# Reading a nanobody interface on ketosteroid isomerase

The starting design is a nanobody, a single antibody domain, modelled against a bacterial ketosteroid isomerase. Every structure here is computed, and the changes in binding are likewise a model's predictions rather than experimental observations.

Target sequence: MTQRYNTPQEAEDAFYDALEEGDLQQLLSVWAEADDICCMLPMYPLLQGRQGVTDVFTQLFSQGHGVALAISHLSWIQTDDIAIHQVEETIQVLPADTPPPPPFYGTNIYRKDNTGWRLIVHQNAPTPPPPPPEFVMPE

Starting nanobody: EVQLVESGGGVVQPGGSLRLSCVASRILVSLSDMAWYRQTPGNQRDWLATIFSKGSTLYADSVKGRFTVSRDNAKNTVYLQMNSLRPEDTALYYCRDVTYRYWGQGTLVTVSS

Predicted starting complex, target first:
């Protein structure tokens, strides 16, 4: 890794920039060089380690382009060496007559080490469904 | 096309103050997380401050207590109030829409006697 991220905000910028550009090398440079990193996407198994993260983004970029996302921050938690950003992610580029999908929640966890801030967890989850018509337990 | 236009940069003596403005077009600053960055030659952009769409703010340690980010939704403008300026604050200052990932062109601040 040749680039240092001095804040989790800068690591997050780099993550979403690389994701938008479909730049696998730059994307992987944001992730920590560690075995305990993971990526959790809806309907996918947990993908762990550098190889797991590489595999998921290789597949994501397999159509030859990245994914442009709007991000809105819901919360920030930061200690001296851990940062947790909770975001909403919304796909920005759609065919002209395609209705926009709902946003996904994102949880991004960054860890500071002697190389700077690096991404260690990226997790998406669907946004909440509408409330059920009156909560009913099965009888 | 979204545009972010910074202004208010200039030359100021150490200890002085400046207020930077960032006027947005084709987006509403009230619906975005907006941030200020700065860059010196040969270096990457450094994050300074964010004002979230919900109105809360967050600052880098290097500027806490000296810089204040704010916005005026009626003018679709984000501000950076910079007080107690130091020579190391000399940089090109950028406004960013963090939500939709746009950069302004930058405004130069020079702190020198």
């Amino acid at each position: 890794m040749t680039q240092r991220y001095n804040t989790p905000q800068e690591a997050e910028d780099a993550f979403y920039d690389a994701l938008e550009e479909g730049d696998l090398q730059q994307l992987l440079s944001v992730w920590a060089e560690a075995d305990d990193i993971c990526c959790m996407l809806p309907m996918y198994p947990l993908l762990q380690g550098r190889q797991g993260v590489t595999d998921v983004f290789t597949q994501l970029f397999s159509q030859g382009h990245g994914v442009a996302l709007a991000i809105s921050h819901l919360s920030w938690i930061q200690t001296d060496d851990i940062a947790i950003h909770q975001v909403e992610e919304t796909i920005q580029v759609l065919p002209a007559d395609t209705p926009p999908p709902p946003p996904f929640y994102g949880t991004n966890i960054y860890r500071k080490d002697n190389t700077g801030w690096r991404l260690i967890v990226h997790q998406n989850a669907p946004t909440p469904p509408p409330p059920p018509p009156e909560f009913v337990m099965p009888e | 096309e979204v545009q972010l236009v910074e202004s208010g940069g200039g030359v100021v003596q150490p200890g002085g103050s400046l207020r930077l403005s960032c006027v947005a077009s084709r987006i509403l600053v009230s619906l975005s997380d907006m941030a200020w960055y700065r860059q010196t030659p040969g270096n990457q952009r450094d994050w300074l401050a964010t004002i979230f769409s919900k109105g809360s703010t967050l600052y880098a340690d290097s500027v806490k207590g000296r810089f204040t980010v704010s916005r005026d939704n009626a003018k679709n403008t984000v501000y950076l109030q910079m007080n107690s300026l130091r020579p190391e604050d000399t940089a090109l200052y950028y406004c960013r829409d963090v939500t939709y990932r746009y950069w302004g062109q930058g405004t130069l601040v020079t702190v020198s006697s």

Residues are numbered sequentially along each chain, not by an antibody scheme.

The nanobody sits across a helix and neighbouring strands of the target. On the helix side, its CDR3 residue R96 forms salt bridges with target D13 and D17, while R101 pairs with D17 and E20. The framework joins in: binder Y37 hydrogen-bonds to target D13, W47 lies against T7, Q9 and E10, and Q44 reaches Q3 and R4. Binder D46 sits near a like charge, target E10.

On the strand side, binder T99 hydrogen-bonds to target I71, D33 to H73, and K54 to the backbone of L74. Binder Y100 rests against target A70 and Q92, while F52 and L58 meet W76.

Each round makes one substitution in the baseline, the best design so far, and is judged against it.

## 1. T99G

T99G, in CDR3, is predicted to be strongly deleterious. In the baseline, the threonine packs against target I71 and hydrogen-bonds to its backbone through both main chain and side chain. With glycine, the model cannot place the nanobody confidently. Glycine has no side chain for packing or bonding and makes the loop more flexible, so it probably weakens this attachment in several ways at once. T99 stays.

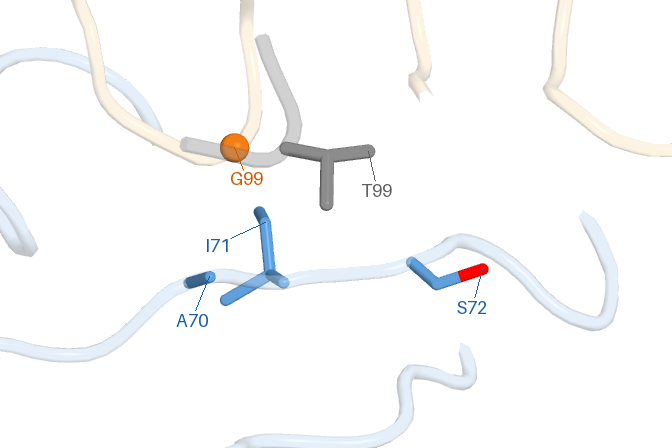
T99G beside target A70, I71 and S72, with the old side chain in gray, the new residue in orange and the target's residues in blue. Dashes in these pictures mark polar contacts in a single prediction; the text follows the consensus of the predictions, so the two can differ.

## 2. R101V

Computed binding goes down sharply with R101V, also in CDR3. The arginine lies against target Y16 and D17 and forms salt bridges with D17 and E20. The valine variant has no reliable pose to inspect, but a short, uncharged side chain cannot pair with those carboxylates, which is a likely cause. The baseline keeps R101.

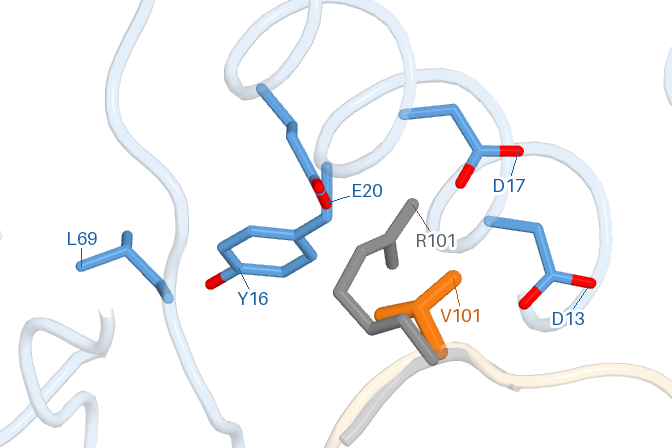
R101V laid onto the earlier design's pose, with target D13, Y16, D17, E20 and L69.

## 3. D33Y

The CDR1 substitution D33Y is predicted to destabilize the complex severely. Aspartate here hydrogen-bonds to both the side chain and the backbone of target H73. With tyrosine, the binding arrangement becomes uncertain. Losing a compact carboxylate that can make those bonds is a plausible explanation, and the large ring may also be hard to accommodate. D33 is retained.

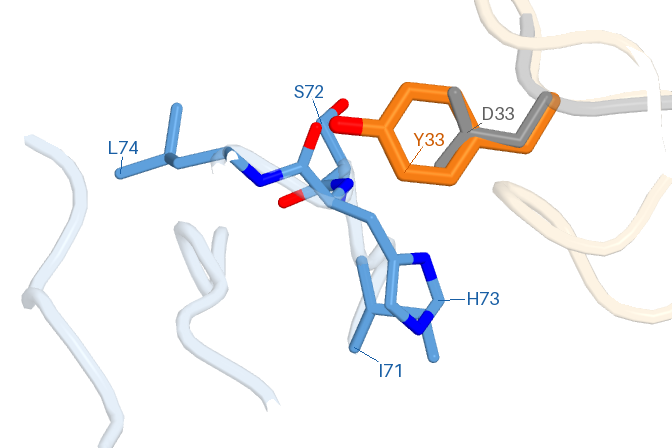
D33Y superimposed on the earlier design's pose, near target I71, S72, H73 and L74.

## 4. V98I

V98I, in CDR3, scores above the baseline. Valine only grazes target I71 and H73. Isoleucine keeps those light contacts and also brushes Q9 and D13, so it reaches toward the helix as well as the strand. Its extra carbon may fill a little spare room between them, although such faint contacts support only a tentative explanation. I98 becomes part of the baseline.

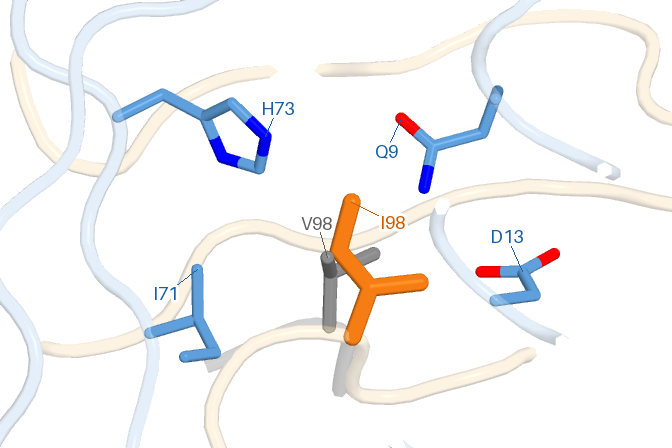
V98I among target Q9, D13, I71 and H73.

## 5. I98H

At the same position, I98H is predicted to be highly deleterious. Isoleucine makes only glancing contact with target Q9, D13, I71 and H73, yet replacing it with histidine leaves the model without a dependable pose. The space seems to accept a branched aliphatic side chain much more readily than a flat, polar ring. A residue that contributes little direct contact can still be sensitive to substitution. I98 remains.

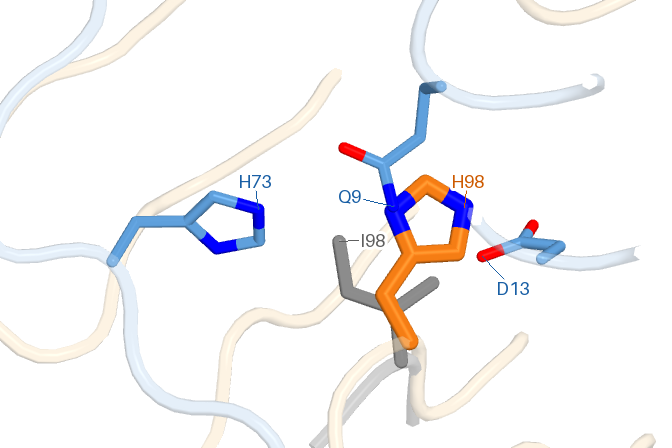
I98H with target Q9, D13 and H73.

## 6. L58M

With L58M in CDR2, computed binding goes up. Leucine packs against target W76, and so does methionine, so the contacts alone do not explain the gain. Methionine is unbranched and flexible, and its polarizable sulfur often sits well against aromatic rings, which might allow a better fit to the tryptophan. M58 is carried forward.

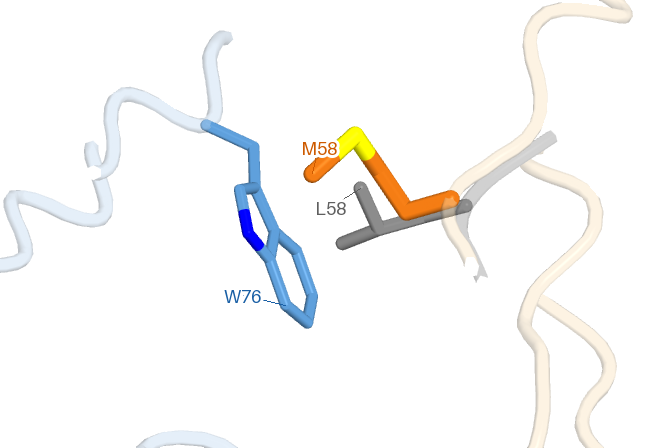
L58M next to target W76.

## 7. S56E

S56E, nearby in CDR2, is predicted to destabilize the complex. The serine has no consistent contact with the target, whereas glutamate reaches W76 and packs against it. One possible cost is that the carboxylate loses some of its surrounding water without finding a positive partner on the target. An added contact is not necessarily a favorable one, and the baseline keeps S56.

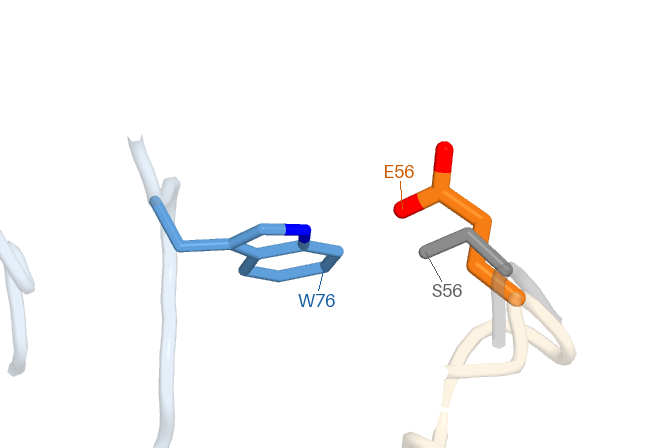
S56E next to target W76.

## 8. R101N

R101N, in CDR3, scores far below the baseline. In the current model, the arginine packs against target Y16 and E20, forms salt bridges with D17 and E20, and hydrogen-bonds to the backbone of L69. Asparagine merely skims D17 and E20. Elsewhere, binder R96 loses its salt bridge to target D17.

Since both valine and asparagine fare badly, polarity alone appears insufficient. This position probably needs reach and positive charge, although the two variants do not separate those properties. R101 stays.

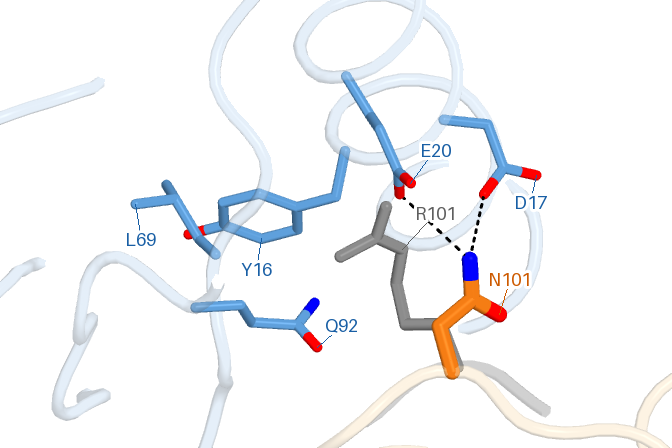
R101N with target Y16, D17, E20, L69 and Q92.

## 9. F52L

The CDR2 substitution F52L is predicted to be neutral. Phenylalanine packs against target H73 and W76. Leucine keeps the H73 contact and gives up W76, while binder T50 now packs against that tryptophan. The new contact may offset the lost one, and the aromatic ring at position 52 appears dispensable. With no clear gain, the baseline is unchanged.

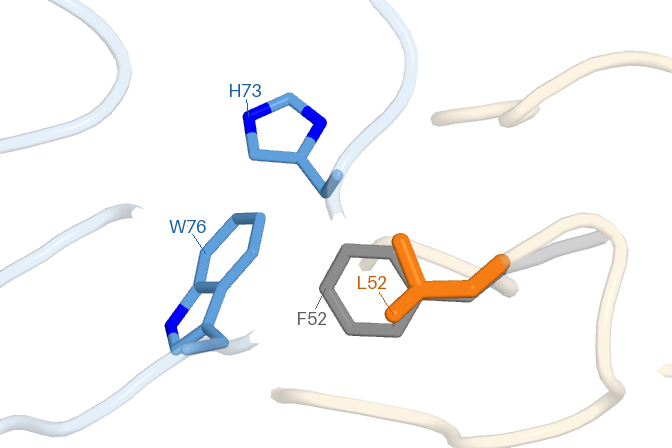
F52L beside target H73 and W76.

## 10. F52N

F52N is predicted to be beneficial. Where phenylalanine simply packs against target H73 and W76, asparagine hydrogen-bonds to the backbone of H73 while still lying against W76. Other contacts shift too: binder D33 now packs against target S72 and H73, binder T50 meets W76, and binder Q44 loses its hydrogen bond to the backbone of target R4.

Leucine also brings T50 against W76 without an overall gain, so that contact is unlikely to be the whole explanation. The more likely advantages are the amide's bond to the strand backbone and the closer seating of D33. N52 joins the baseline.

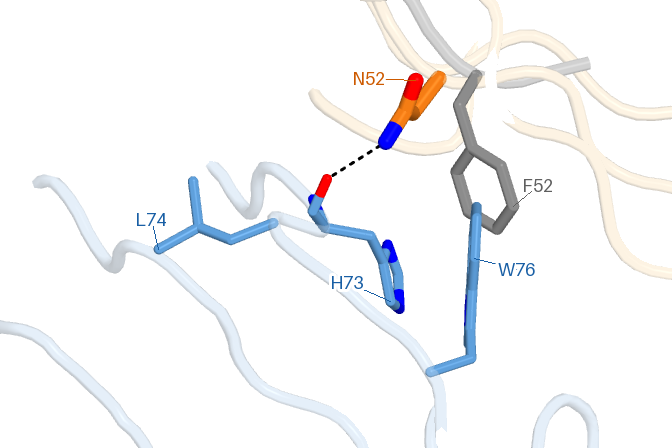
F52N beside target H73, L74 and W76.

## 11. R96F

Computed binding falls steeply with R96F in CDR3. In this baseline, the arginine forms a salt bridge with target D13. The phenylalanine variant yields no trustworthy placement. Putting a nonpolar ring beside an acidic helix presumably deprives D13 of its countercharge and offers little in return. R96 is kept.

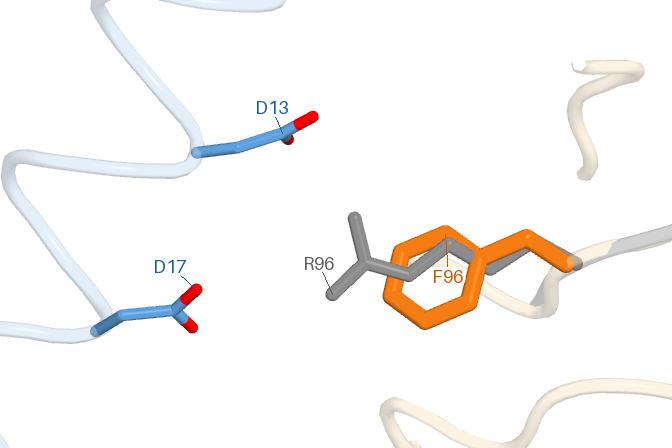
R96F laid onto the earlier design's pose, near target D13 and D17.

## 12. T99V

T99V, in CDR3, is predicted to destabilize the complex greatly. The threonine packs against target A70 and I71, with main-chain and side-chain hydrogen bonds to the I71 backbone. Valine preserves the main-chain bond and packs against I71 and S72, but the side-chain bond is gone.

This is an informative comparison because valine has nearly the shape of threonine, with a methyl in place of the hydroxyl. Together with the glycine result, it points to the hydroxyl as a key feature. T99 remains.

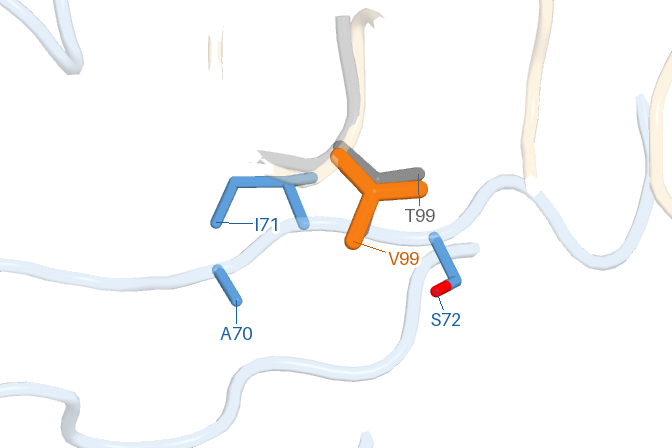
T99V beside target A70, I71 and S72.

## 13. R96K

R96K scores about level with the baseline. Lysine forms a salt bridge with target D13 just as arginine does. Set against the phenylalanine result, this suggests that position 96 needs a long, positively charged side chain, without requiring arginine's guanidinium group in particular. Lysine offers no clear advantage, so R96 stays.

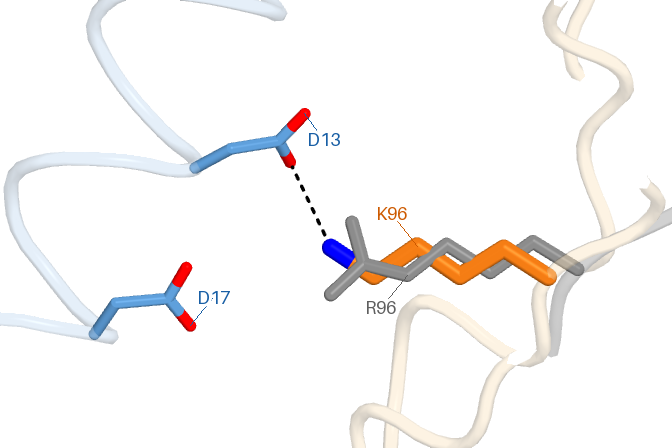
R96K near target D13 and D17.

## 14. S56N

Computed binding is essentially unchanged by S56N in CDR2. In the current baseline, serine only just reaches target W76, and asparagine does the same. This peripheral position seems to tolerate small, uncharged polar residues. The earlier penalty from glutamate may therefore reflect its charge, its greater length or both. S56 is retained.

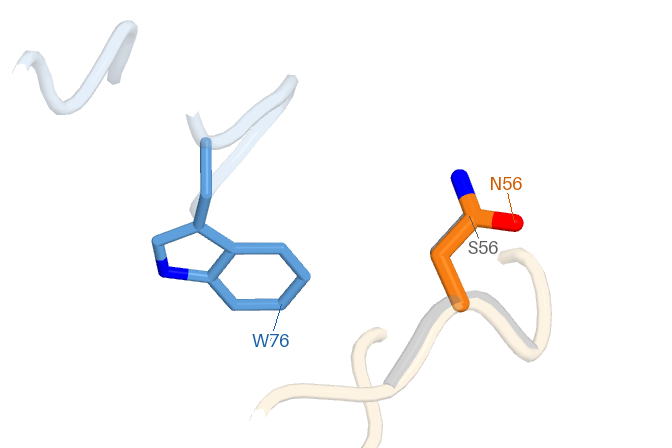
S56N next to target W76.

## 15. D33A

D33A, in CDR1, is predicted to be severely deleterious. The aspartate packs against target S72 and H73 and hydrogen-bonds to the side chain and backbone of H73. Alanine is left with only a faint contact to H73. Because both a small replacement and a bulky one fare badly, crowding cannot be the whole story, and the shared loss of the carboxylate is the likelier cause. The baseline keeps D33.

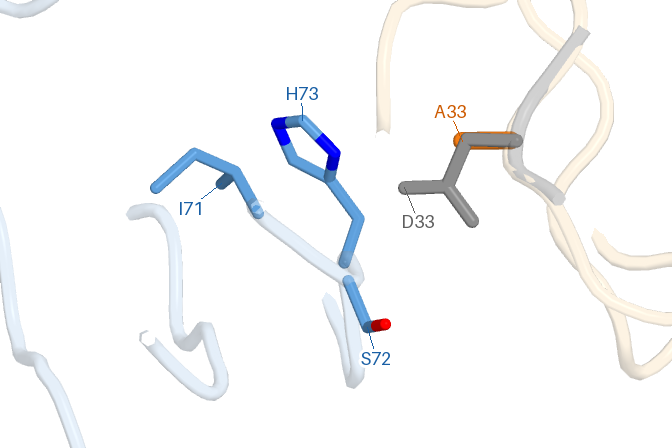
D33A beside target I71, S72 and H73.

## The final design

The best design is the baseline reached in round 10, carrying V98I, L58M and F52N. It scores far above the starting design in predicted binding, and its interface is modelled with confidence. In that model, binder T50, N52 and M58 gather around target W76, with M58 also reaching Q78.

Final nanobody: EVQLVESGGGVVQPGGSLRLSCVASRILVSLSDMAWYRQTPGNQRDWLATINSKGSTMYADSVKGRFTVSRDNAKNTVYLQMNSLRPEDTALYYCRDITYRYWGQGTLVTVSS

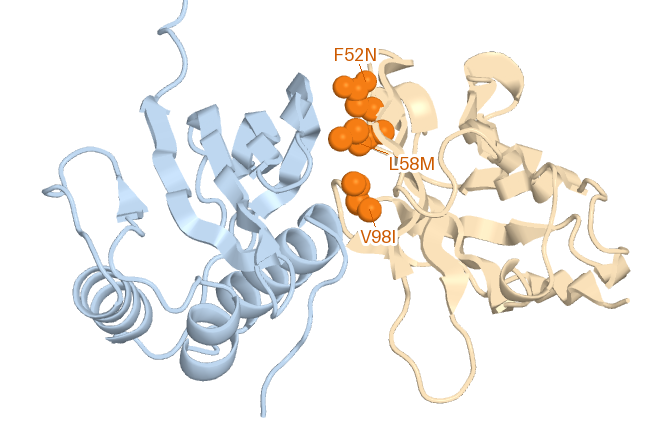
The whole final complex, with the target in pale blue, the binder in pale orange and the side chains that differ from the start as orange spheres.

## What this target wants from a binder

Along the acidic helix, the predictions favor long, positively charged side chains. Binder position 96 can face target D13 with arginine or lysine, while position 101 does best with arginine facing D17 and E20. The uncharged replacements tried at either position carry large predicted penalties.

Along the strand, they favor compact hydrogen-bonding groups: threonine at binder position 99 for the backbone of target I71, aspartate at 33 for H73, and asparagine at 52 for the H73 backbone. Avoid removing the hydroxyl at 99 or the carboxylate at 33.

For packing, the predictions favor isoleucine at binder position 98, where histidine should be avoided, and methionine at 58 against target W76. Position 56 accepts serine or asparagine but disfavors glutamate. Framework residues Y37, Q44 and W47 also contact the target throughout, but neither they nor D46, still close to the like charge of target E10, are varied here, so their preferences remain open.